# A nanobody against a bacterial GIY-YIG protein

The target is a bacterial protein containing a GIY-YIG domain, a fold commonly found in nucleases. The site combines strand residues, neighbouring loops and a short stretch of helix. The binder is a 119-residue nanobody with three variable loops, CDR1 to CDR3.

Target sequence: MDIFTFGFQEVGEWSLDGQLKSGVRFHLKHLCDERVIYAYRVNDAVKYIGICDNTETTLKNRMERYQSRTGAGTNARIAGLIKECLEKGQKVKILAWKPETSPNFKGLQIDLVKGLENPLIHKIEPEWNIKK

Starting nanobody: EVQLVESGGGVVQPGGSLRLSCAASGSISSLYNSAWYRQAPGKQRELVALIYSNGRTHSADSVKGRFTISRVNAKDTVYLQMNSLRPEDTALYYCYMQDSRGLSFADYWGQGTLVTVSS

Structure prediction before any mutation:
Amino acid sequence: MDIFTFGFQEVGEWSLDGQLKSGVRFHLKHLCDERVIYAYRVNDAVKYIGICDNTETTLKNRMERYQSRTGAGTNARIAGLIKECLEKGQKVKILAWKPETSPNFKGLQIDLVKGLENPLIHKIEPEWNIKK
Amino acid sequence: EVQLVESGGGVVQPGGSLRLSCAASGSISSLYNSAWYRQAPGKQRELVALIYSNGRTHSADSVKGRFTISRVNAKDTVYLQMNSLRPEDTALYYCYMQDSRGLSFADYWGQGTLVTVSS
Repeated sequence: MDIFTFGFQEVGEWSLDGQLKSGVRFHLKHLCDERVIYAYRVNDAVKYIGICDNTETTLKNRMERYQSRTGAGTNARIAGLIKECLEKGQKVKILAWKPETSPNFKGLQIDLVKGLENPLIHKIEPEWNIKK
Repeated sequence: EVQLVESGGGVVQPGGSLRLSCAASGSISSLYNSAWYRQAPGKQRELVALIYSNGRTHSADSVKGRFTISRVNAKDTVYLQMNSLRPEDTALYYCYMQDSRGLSFADYWGQGTLVTVSS
């Protein structure tokens, strides 16, 4: 099953940048959406699934955390993996999907962004995600 | 259609020098990063040197102080000056250029030029 059939679209990529602490710089198309599921695709393989699940966290803000290596281990680890791929001449694409509808269950809104993270990780088994 | 044409590879003794060049044929809309990568037999491809869109450069630790990347933007030409060559520098060297086309990049790769450093 191709990840694009879920609704992911290519929205940007990473490149090397020696001025940044992480050594990498992201590039996004115009739209910096909130409430998206994002993925890193290296050549033809999906390596990572992540989410922007807060109402004020955009895809841009999330990418900035990897680029700045702000925070603990996961941001630094993923930024390092991105850098290693780029140093091998591999292309690291950023994909994003914004689910269009929030289902309702017995009067409760279901958060598809948060709810789809684990099913996608289990189905795709991306190498960079730590298995839950 | 853009093609990268590489030249300057060859056989050289340890301590020697070579200058690789790479020219783009065809139209590049906006040249972004350019780089040289190398791949030795049985090894993974690795970055050797990079020149950013703003002209600043970066070299891998293994070649720092010995290799210098440069670029002539008006001709879409990238050079790698390789000094104090060592046997471990033996590899196929690939030119790489990013063409910025609005919100995305087109990546171009050369076919590679062989550098052999042997006594």

All structures and effects described here come from computer modelling and may differ from real binding. Residues are numbered sequentially along each chain, without an antibody numbering scheme. Every mutation is in the nanobody, and each trial is compared with the reference, the best design so far.

## CDR1 and CDR2 contacts

Trial 1. Does methionine in place of Asn33 enhance affinity over the reference? This CDR1 asparagine hydrogen-bonds to the backbone of target Leu16.

Prediction: No, affinity is greatly diminished, and the starting design remains the reference. The model cannot place the variant reliably. Methionine lacks the amide, so the loss of that bond is a likely cause.

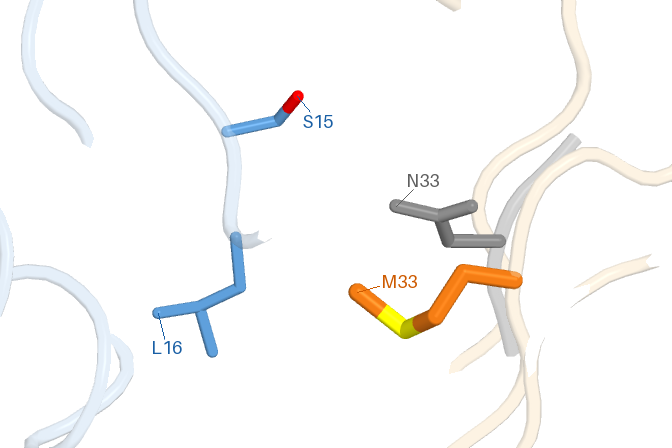
Methionine in place of Asn33 near target Ser15 and Leu16, with the old side chain gray, the new one orange and target residues blue. Only one of the repeated predictions is pictured each time, with dashes for its possible hydrogen bonds; some don't hold up in repeat predictions, and the text doesn't count them.

Trial 2. With asparagine in place of Arg56, does binding go down? This CDR2 arginine rests against target Gln19.

Prediction: Yes, it drops sharply, and the mutation is discarded. No dependable arrangement of the complex emerges. Asparagine may be too short to cover the glutamine as arginine does.

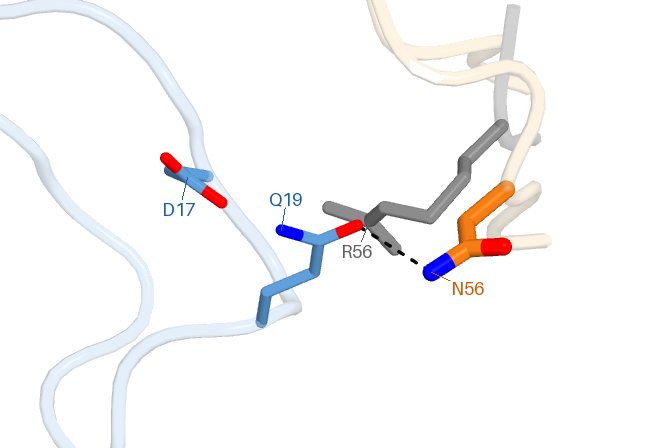
Asparagine in place of Arg56, with target Asp17 and Gln19.

Trial 3. Would a variant with proline in place of Tyr32 outcompete the reference? The CDR1 tyrosine lies against target His27.

Prediction: No, it would plausibly lose by a wide margin, so Tyr32 stays. The variant's position on the target is uncertain. Proline removes a broad aromatic surface and may also distort the loop.

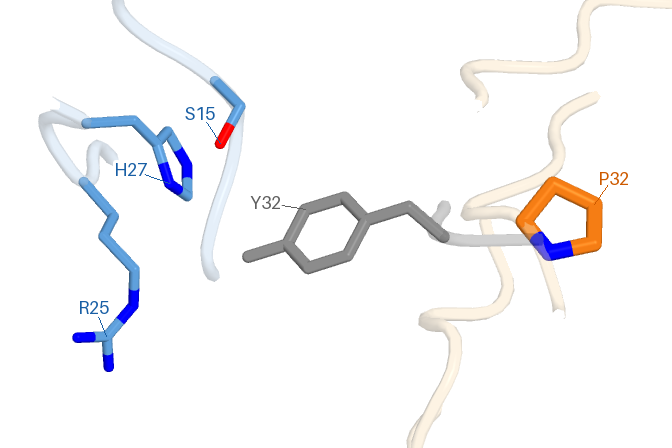
Proline in place of Tyr32, overlaid on the reference pose, with target Ser15, Arg25 and His27.

## Contacts across the three loops

Trial 4. Do isoleucine in place of Leu103 and threonine in place of Phe105 make the binder stickier? In CDR3, Leu103 touches target Lys29 and His30, while Phe105 touches target Glu13 and His27.

Prediction: No, it is far less sticky, and neither mutation is kept. The model finds no convincing fit. Losing the phenyl ring is the bigger chemical change, but the two effects cannot be separated here.

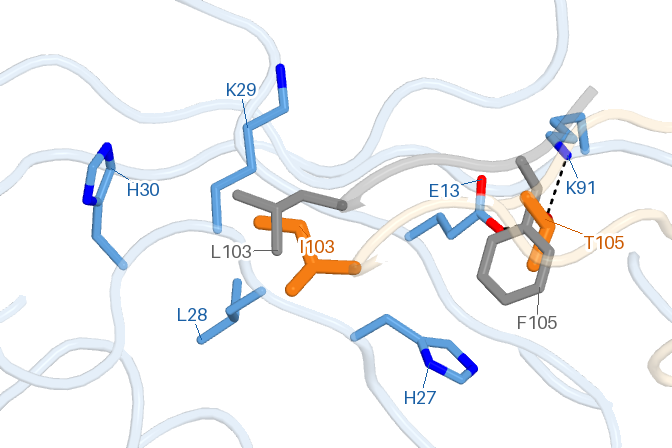
Isoleucine in place of Leu103 and threonine in place of Phe105, with target residues including Glu13, His27, Lys29 and His30.

Trial 5. Would asparagine in place of Tyr32, together with serine in place of Arg56, mature affinity? The original residues contact target His27 and Gln19, respectively.

Prediction: No, the pair severely erodes affinity and is dropped. The binding geometry is unresolved. Both side chains shrink, so either or both may fall short of their partners.

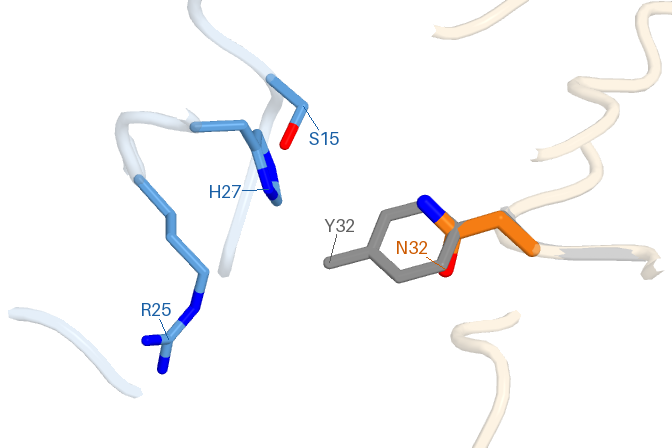
Asparagine in place of Tyr32, overlaid on the reference pose, with target Ser15, Arg25 and His27.

Trial 6. Do glycine in place of Asn33 and glutamate in place of Asp107 strengthen, weaken or preserve binding? Asn33 bonds to the target's Leu16 backbone. Asp107, in CDR3, forms a salt bridge with target Lys91 but sits near the like charge of target Glu13.

Prediction: They weaken it greatly, and the reference stands. No trustworthy complex results. Glycine has no side chain to make the hydrogen bond, which could suffice as an explanation, leaving the effect of the longer acid unknown.

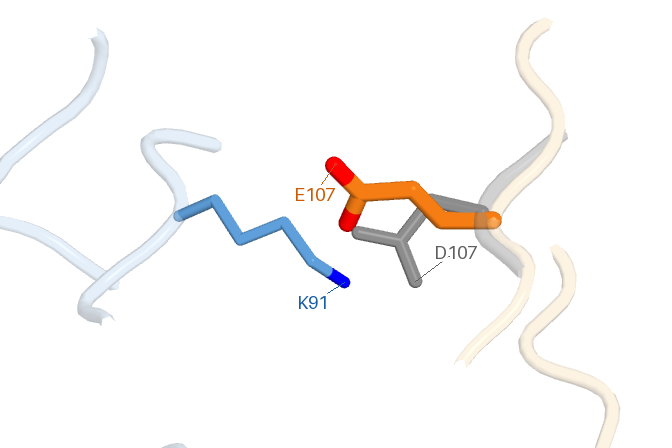
Glutamate in place of Asp107, overlaid on the reference pose, with target Lys91.

Trial 7. Do histidine in place of Tyr32 and tyrosine in place of Leu50 enhance affinity? Tyr32 meets target His27, and Leu50, in CDR2, makes a hydrophobic contact with target Leu16.

Prediction: No, affinity is much diminished, and both are set aside. The model does not settle on a placement. Histidine may offer too small and polar a ring, or tyrosine may crowd target Leu16.

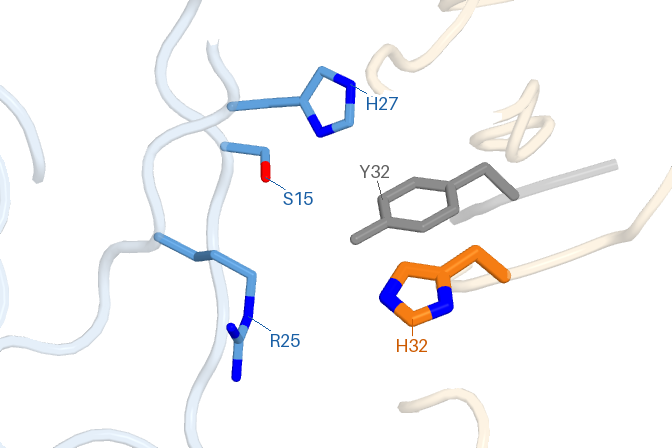
Histidine in place of Tyr32, with target Ser15, Arg25 and His27.

## Residues facing the target's strands

Trial 8. Does binding fall with tryptophan in place of Phe105? The phenyl ring sits against target Glu13 and His27.

Prediction: Yes, it falls steeply, so Phe105 stays. The variant cannot be positioned with any certainty. Aromatic character is apparently not enough, and the double ring may be too bulky.

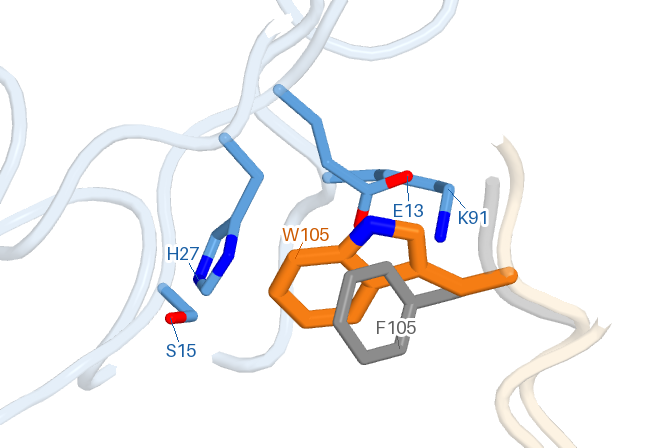
Tryptophan in place of Phe105, overlaid on the reference pose, with target Glu13, Ser15, His27 and Lys91.

Trial 9. Would a variant with arginine in place of Tyr32, the neighbour of target His27, outcompete the reference?

Prediction: No, it would plausibly lose badly, and it is discarded. Its contacts cannot be read reliably. Taken with the other replacements here, this suggests that target His27 favors a large, neutral, flat partner.

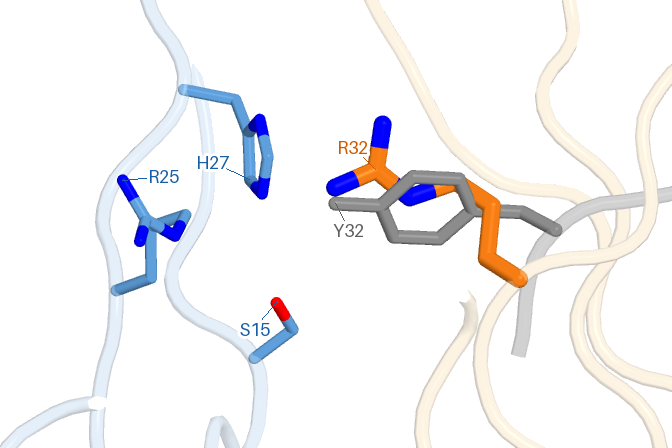
Arginine in place of Tyr32, with target Ser15, Arg25 and His27.

Trial 10. Does serine in place of Asn33, which bonds to the target's Leu16 backbone, make the binder stickier?

Prediction: No, it is much less sticky, and Asn33 stays. No well-defined complex appears. Serine can form hydrogen bonds but is shorter, so the position probably needs the reach and geometry of the amide.

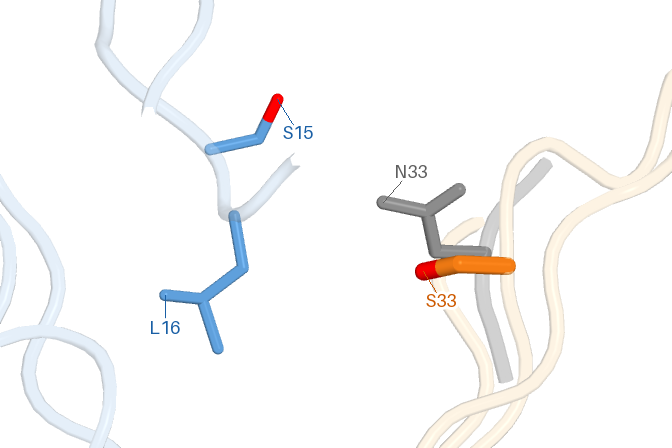
Serine in place of Asn33, with target Ser15 and Leu16.

Trial 11. Would isoleucine in place of Phe105, which contacts target Glu13 and His27, count as affinity maturation?

Prediction: No, it erodes affinity heavily and is not kept. The docking is unreliable. Isoleucine is hydrophobic but branched, so, given the tryptophan result, a flat ring of the right size seems to matter.

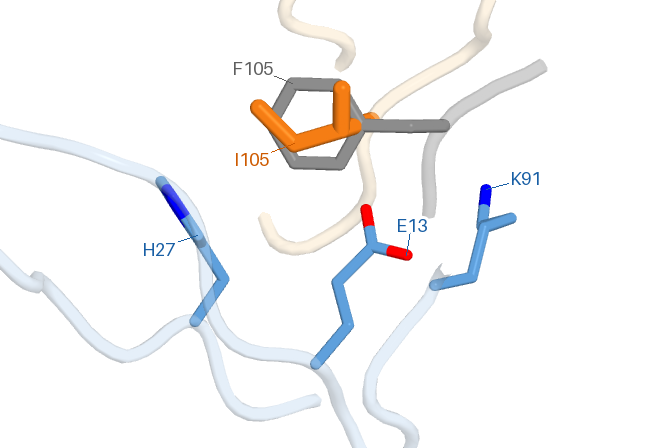
Isoleucine in place of Phe105, with target Glu13, His27 and Lys91.

Trial 12. What is the best estimate for histidine in place of Leu103 with asparagine in place of Phe105: stronger, weaker or preserved binding? The leucine touches target Lys29 and His30, and the phenylalanine target Glu13 and His27.

Prediction: Far weaker, leaving the starting design as the reference. The model yields no credible binding mode. Replacing Phe105 is costly even alone, so this says little about histidine at 103.

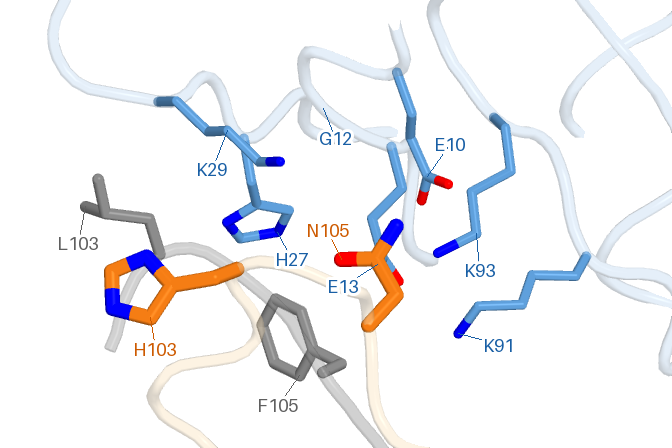
Histidine in place of Leu103 and asparagine in place of Phe105, overlaid on the reference pose, with target residues including Glu13, His27 and Lys29.

## CDR3 and the edges of the interface

Trial 13. Do serine in place of His58 and glutamate in place of Leu103 enhance affinity? His58, in CDR2, has no lasting contact with the target, while Leu103 touches target Lys29 and His30.

Prediction: Yes, affinity is enhanced, and this variant becomes the reference. Ser58 also makes no consistent contact, and Glu103 keeps only target Lys29. An acid could suit that lysine, but no salt bridge appears, and neither mutation can be credited alone.

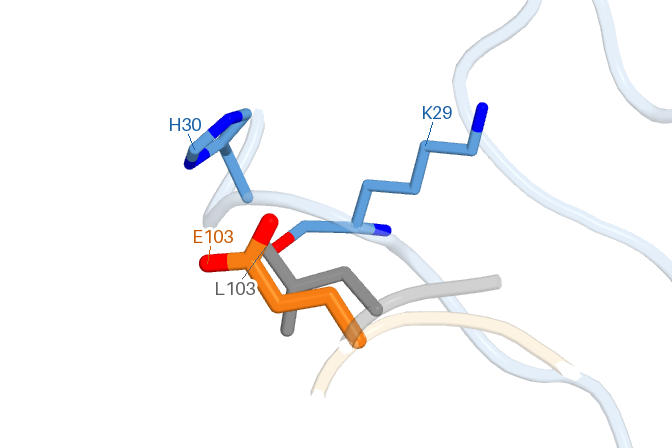
Glutamate in place of Leu103, with target Lys29 and His30.

Trial 14. Does binding go down with glutamate in place of Ala106, a CDR3 residue that does not regularly touch the target?

Prediction: No, it stays about level, and Ala106 is retained. The glutamate finds no steady partner either, which probably explains why the added charge matters little.

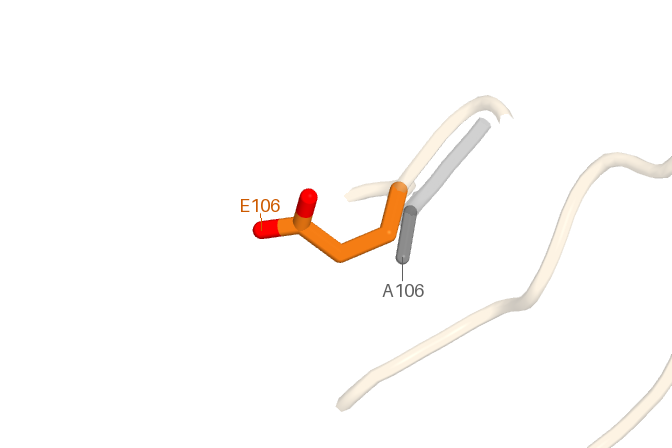
Glutamate in place of Ala106, with no target residue close enough to draw.

Trial 15. Would a variant with alanine in place of Ser100 and leucine in place of Glu103 outcompete the reference? Ser100, in CDR3, has no persistent target contact, while Glu103 lies against target Lys29.

Prediction: Plausibly not; they look evenly matched, and the reference is unchanged. Ala100 stays out of contact, and the restored leucine also touches target Lys29, so charge at 103 seems dispensable. This hints that Ser58 contributed to the earlier gain, although it is never tested alone and its contacts offer no explanation.

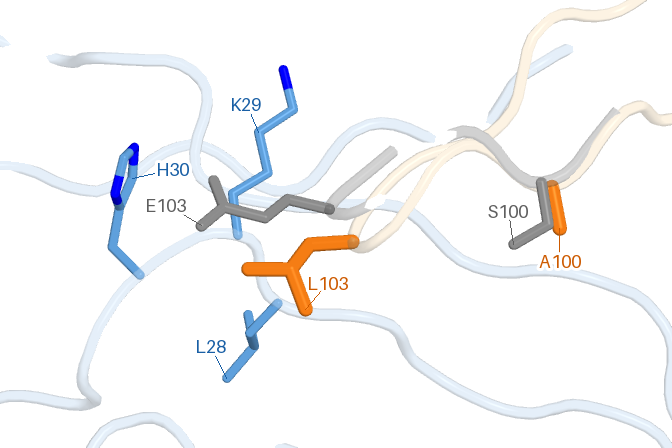
Alanine in place of Ser100 and leucine in place of Glu103, with target Leu28, Lys29 and His30.

## CDR2 beside the target's Asp17–Gln19 loop

Trial 16. Does lysine in place of Asn54 make the binder stickier? In the current reference, this asparagine hydrogen-bonds to target Gln19.

Prediction: No, it is about equally sticky, so Asn54 stays. The lysine holds no steady contact, suggesting that the lost bond contributes little.

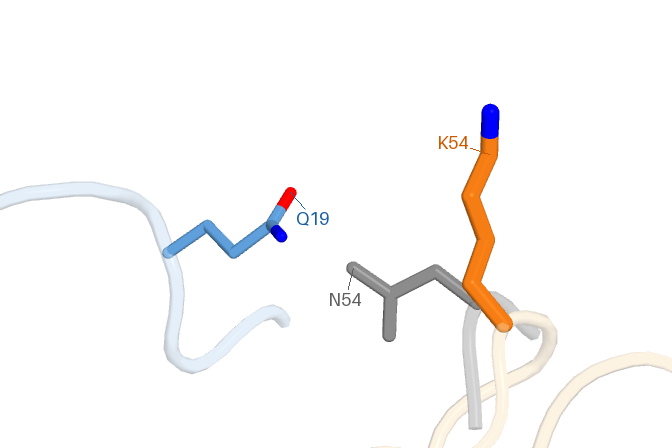
Lysine in place of Asn54, with target Gln19.

Trial 17. Would asparagine in place of Tyr52 mature affinity? The tyrosine lies against target Leu16, Asp17 and Gly18, and hydrogen-bonds to the Gly18 backbone.

Prediction: Yes, it matures affinity, and the mutation is kept. Asn52 only grazes target Asp17 and Gln19. The binder's Asn54 loses its bond to target Gln19, while framework Leu47 gains a contact with target Leu16. The smaller side chain may let the nanobody settle more closely around that leucine.

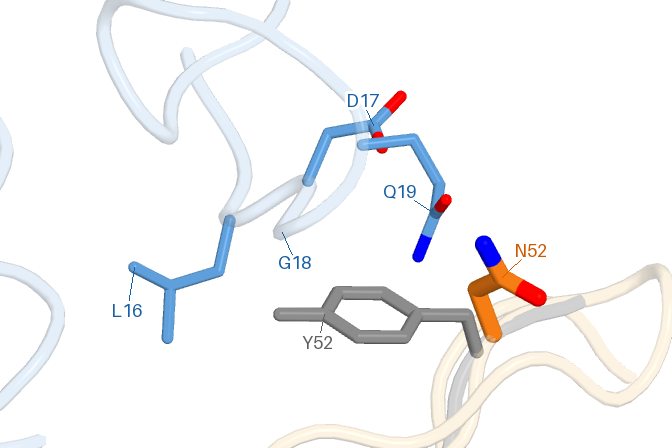
Asparagine in place of Tyr52, with target Leu16, Asp17, Gly18 and Gln19.

## The whole interface

The best design carries asparagine in place of Tyr52, serine in place of His58 and glutamate in place of Leu103. Its predicted binding is far better than that of the starting design, with moderate confidence in the modelled interface.

Final nanobody: EVQLVESGGGVVQPGGSLRLSCAASGSISSLYNSAWYRQAPGKQRELVALINSNGRTSSADSVKGRFTISRVNAKDTVYLQMNSLRPEDTALYYCYMQDSRGESFADYWGQGTLVTVSS

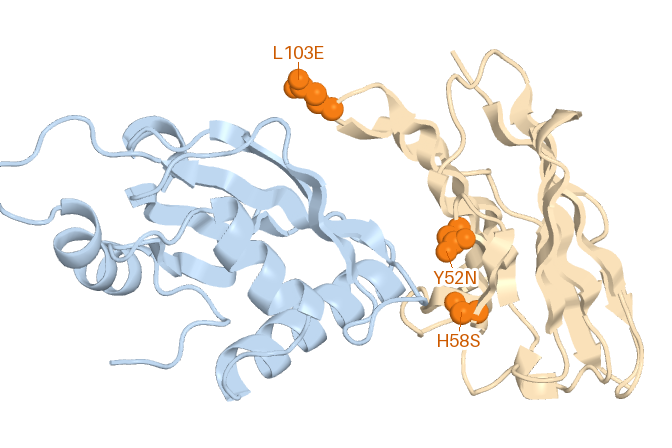
The final complex, with the target pale blue, the binder pale orange and side chains that differ from the start as orange spheres.

The predictions favor keeping the binder's Tyr32 and Phe105 as aromatic partners for target His27, the amide of Asn33 for the target's Leu16 backbone, and the long side chain of Arg56 against target Gln19. Leu47 and Leu50 give target Leu16 hydrophobic cover, and Asp107 pairs with target Lys91, though none of these three is tested alone.

The framework carries the rest of the modelled interface and is never mutated. The binder's Tyr37 and Leu47 hydrogen-bond to the backbone of target Leu86 and Glu87, respectively, Gln44 bonds to target Lys88, and Trp109 touches target Gly89.

Elsewhere, the predictions favor asparagine over the bulky tyrosine at binder position 52, and tentatively serine at 58. They accept leucine or glutamate at 103 and show no gain from adding charge at 54 or 106. Above all, they favor avoiding changes of size or shape at 32, 33, 56 and 105, where even related side chains cost the starting design its predicted fit.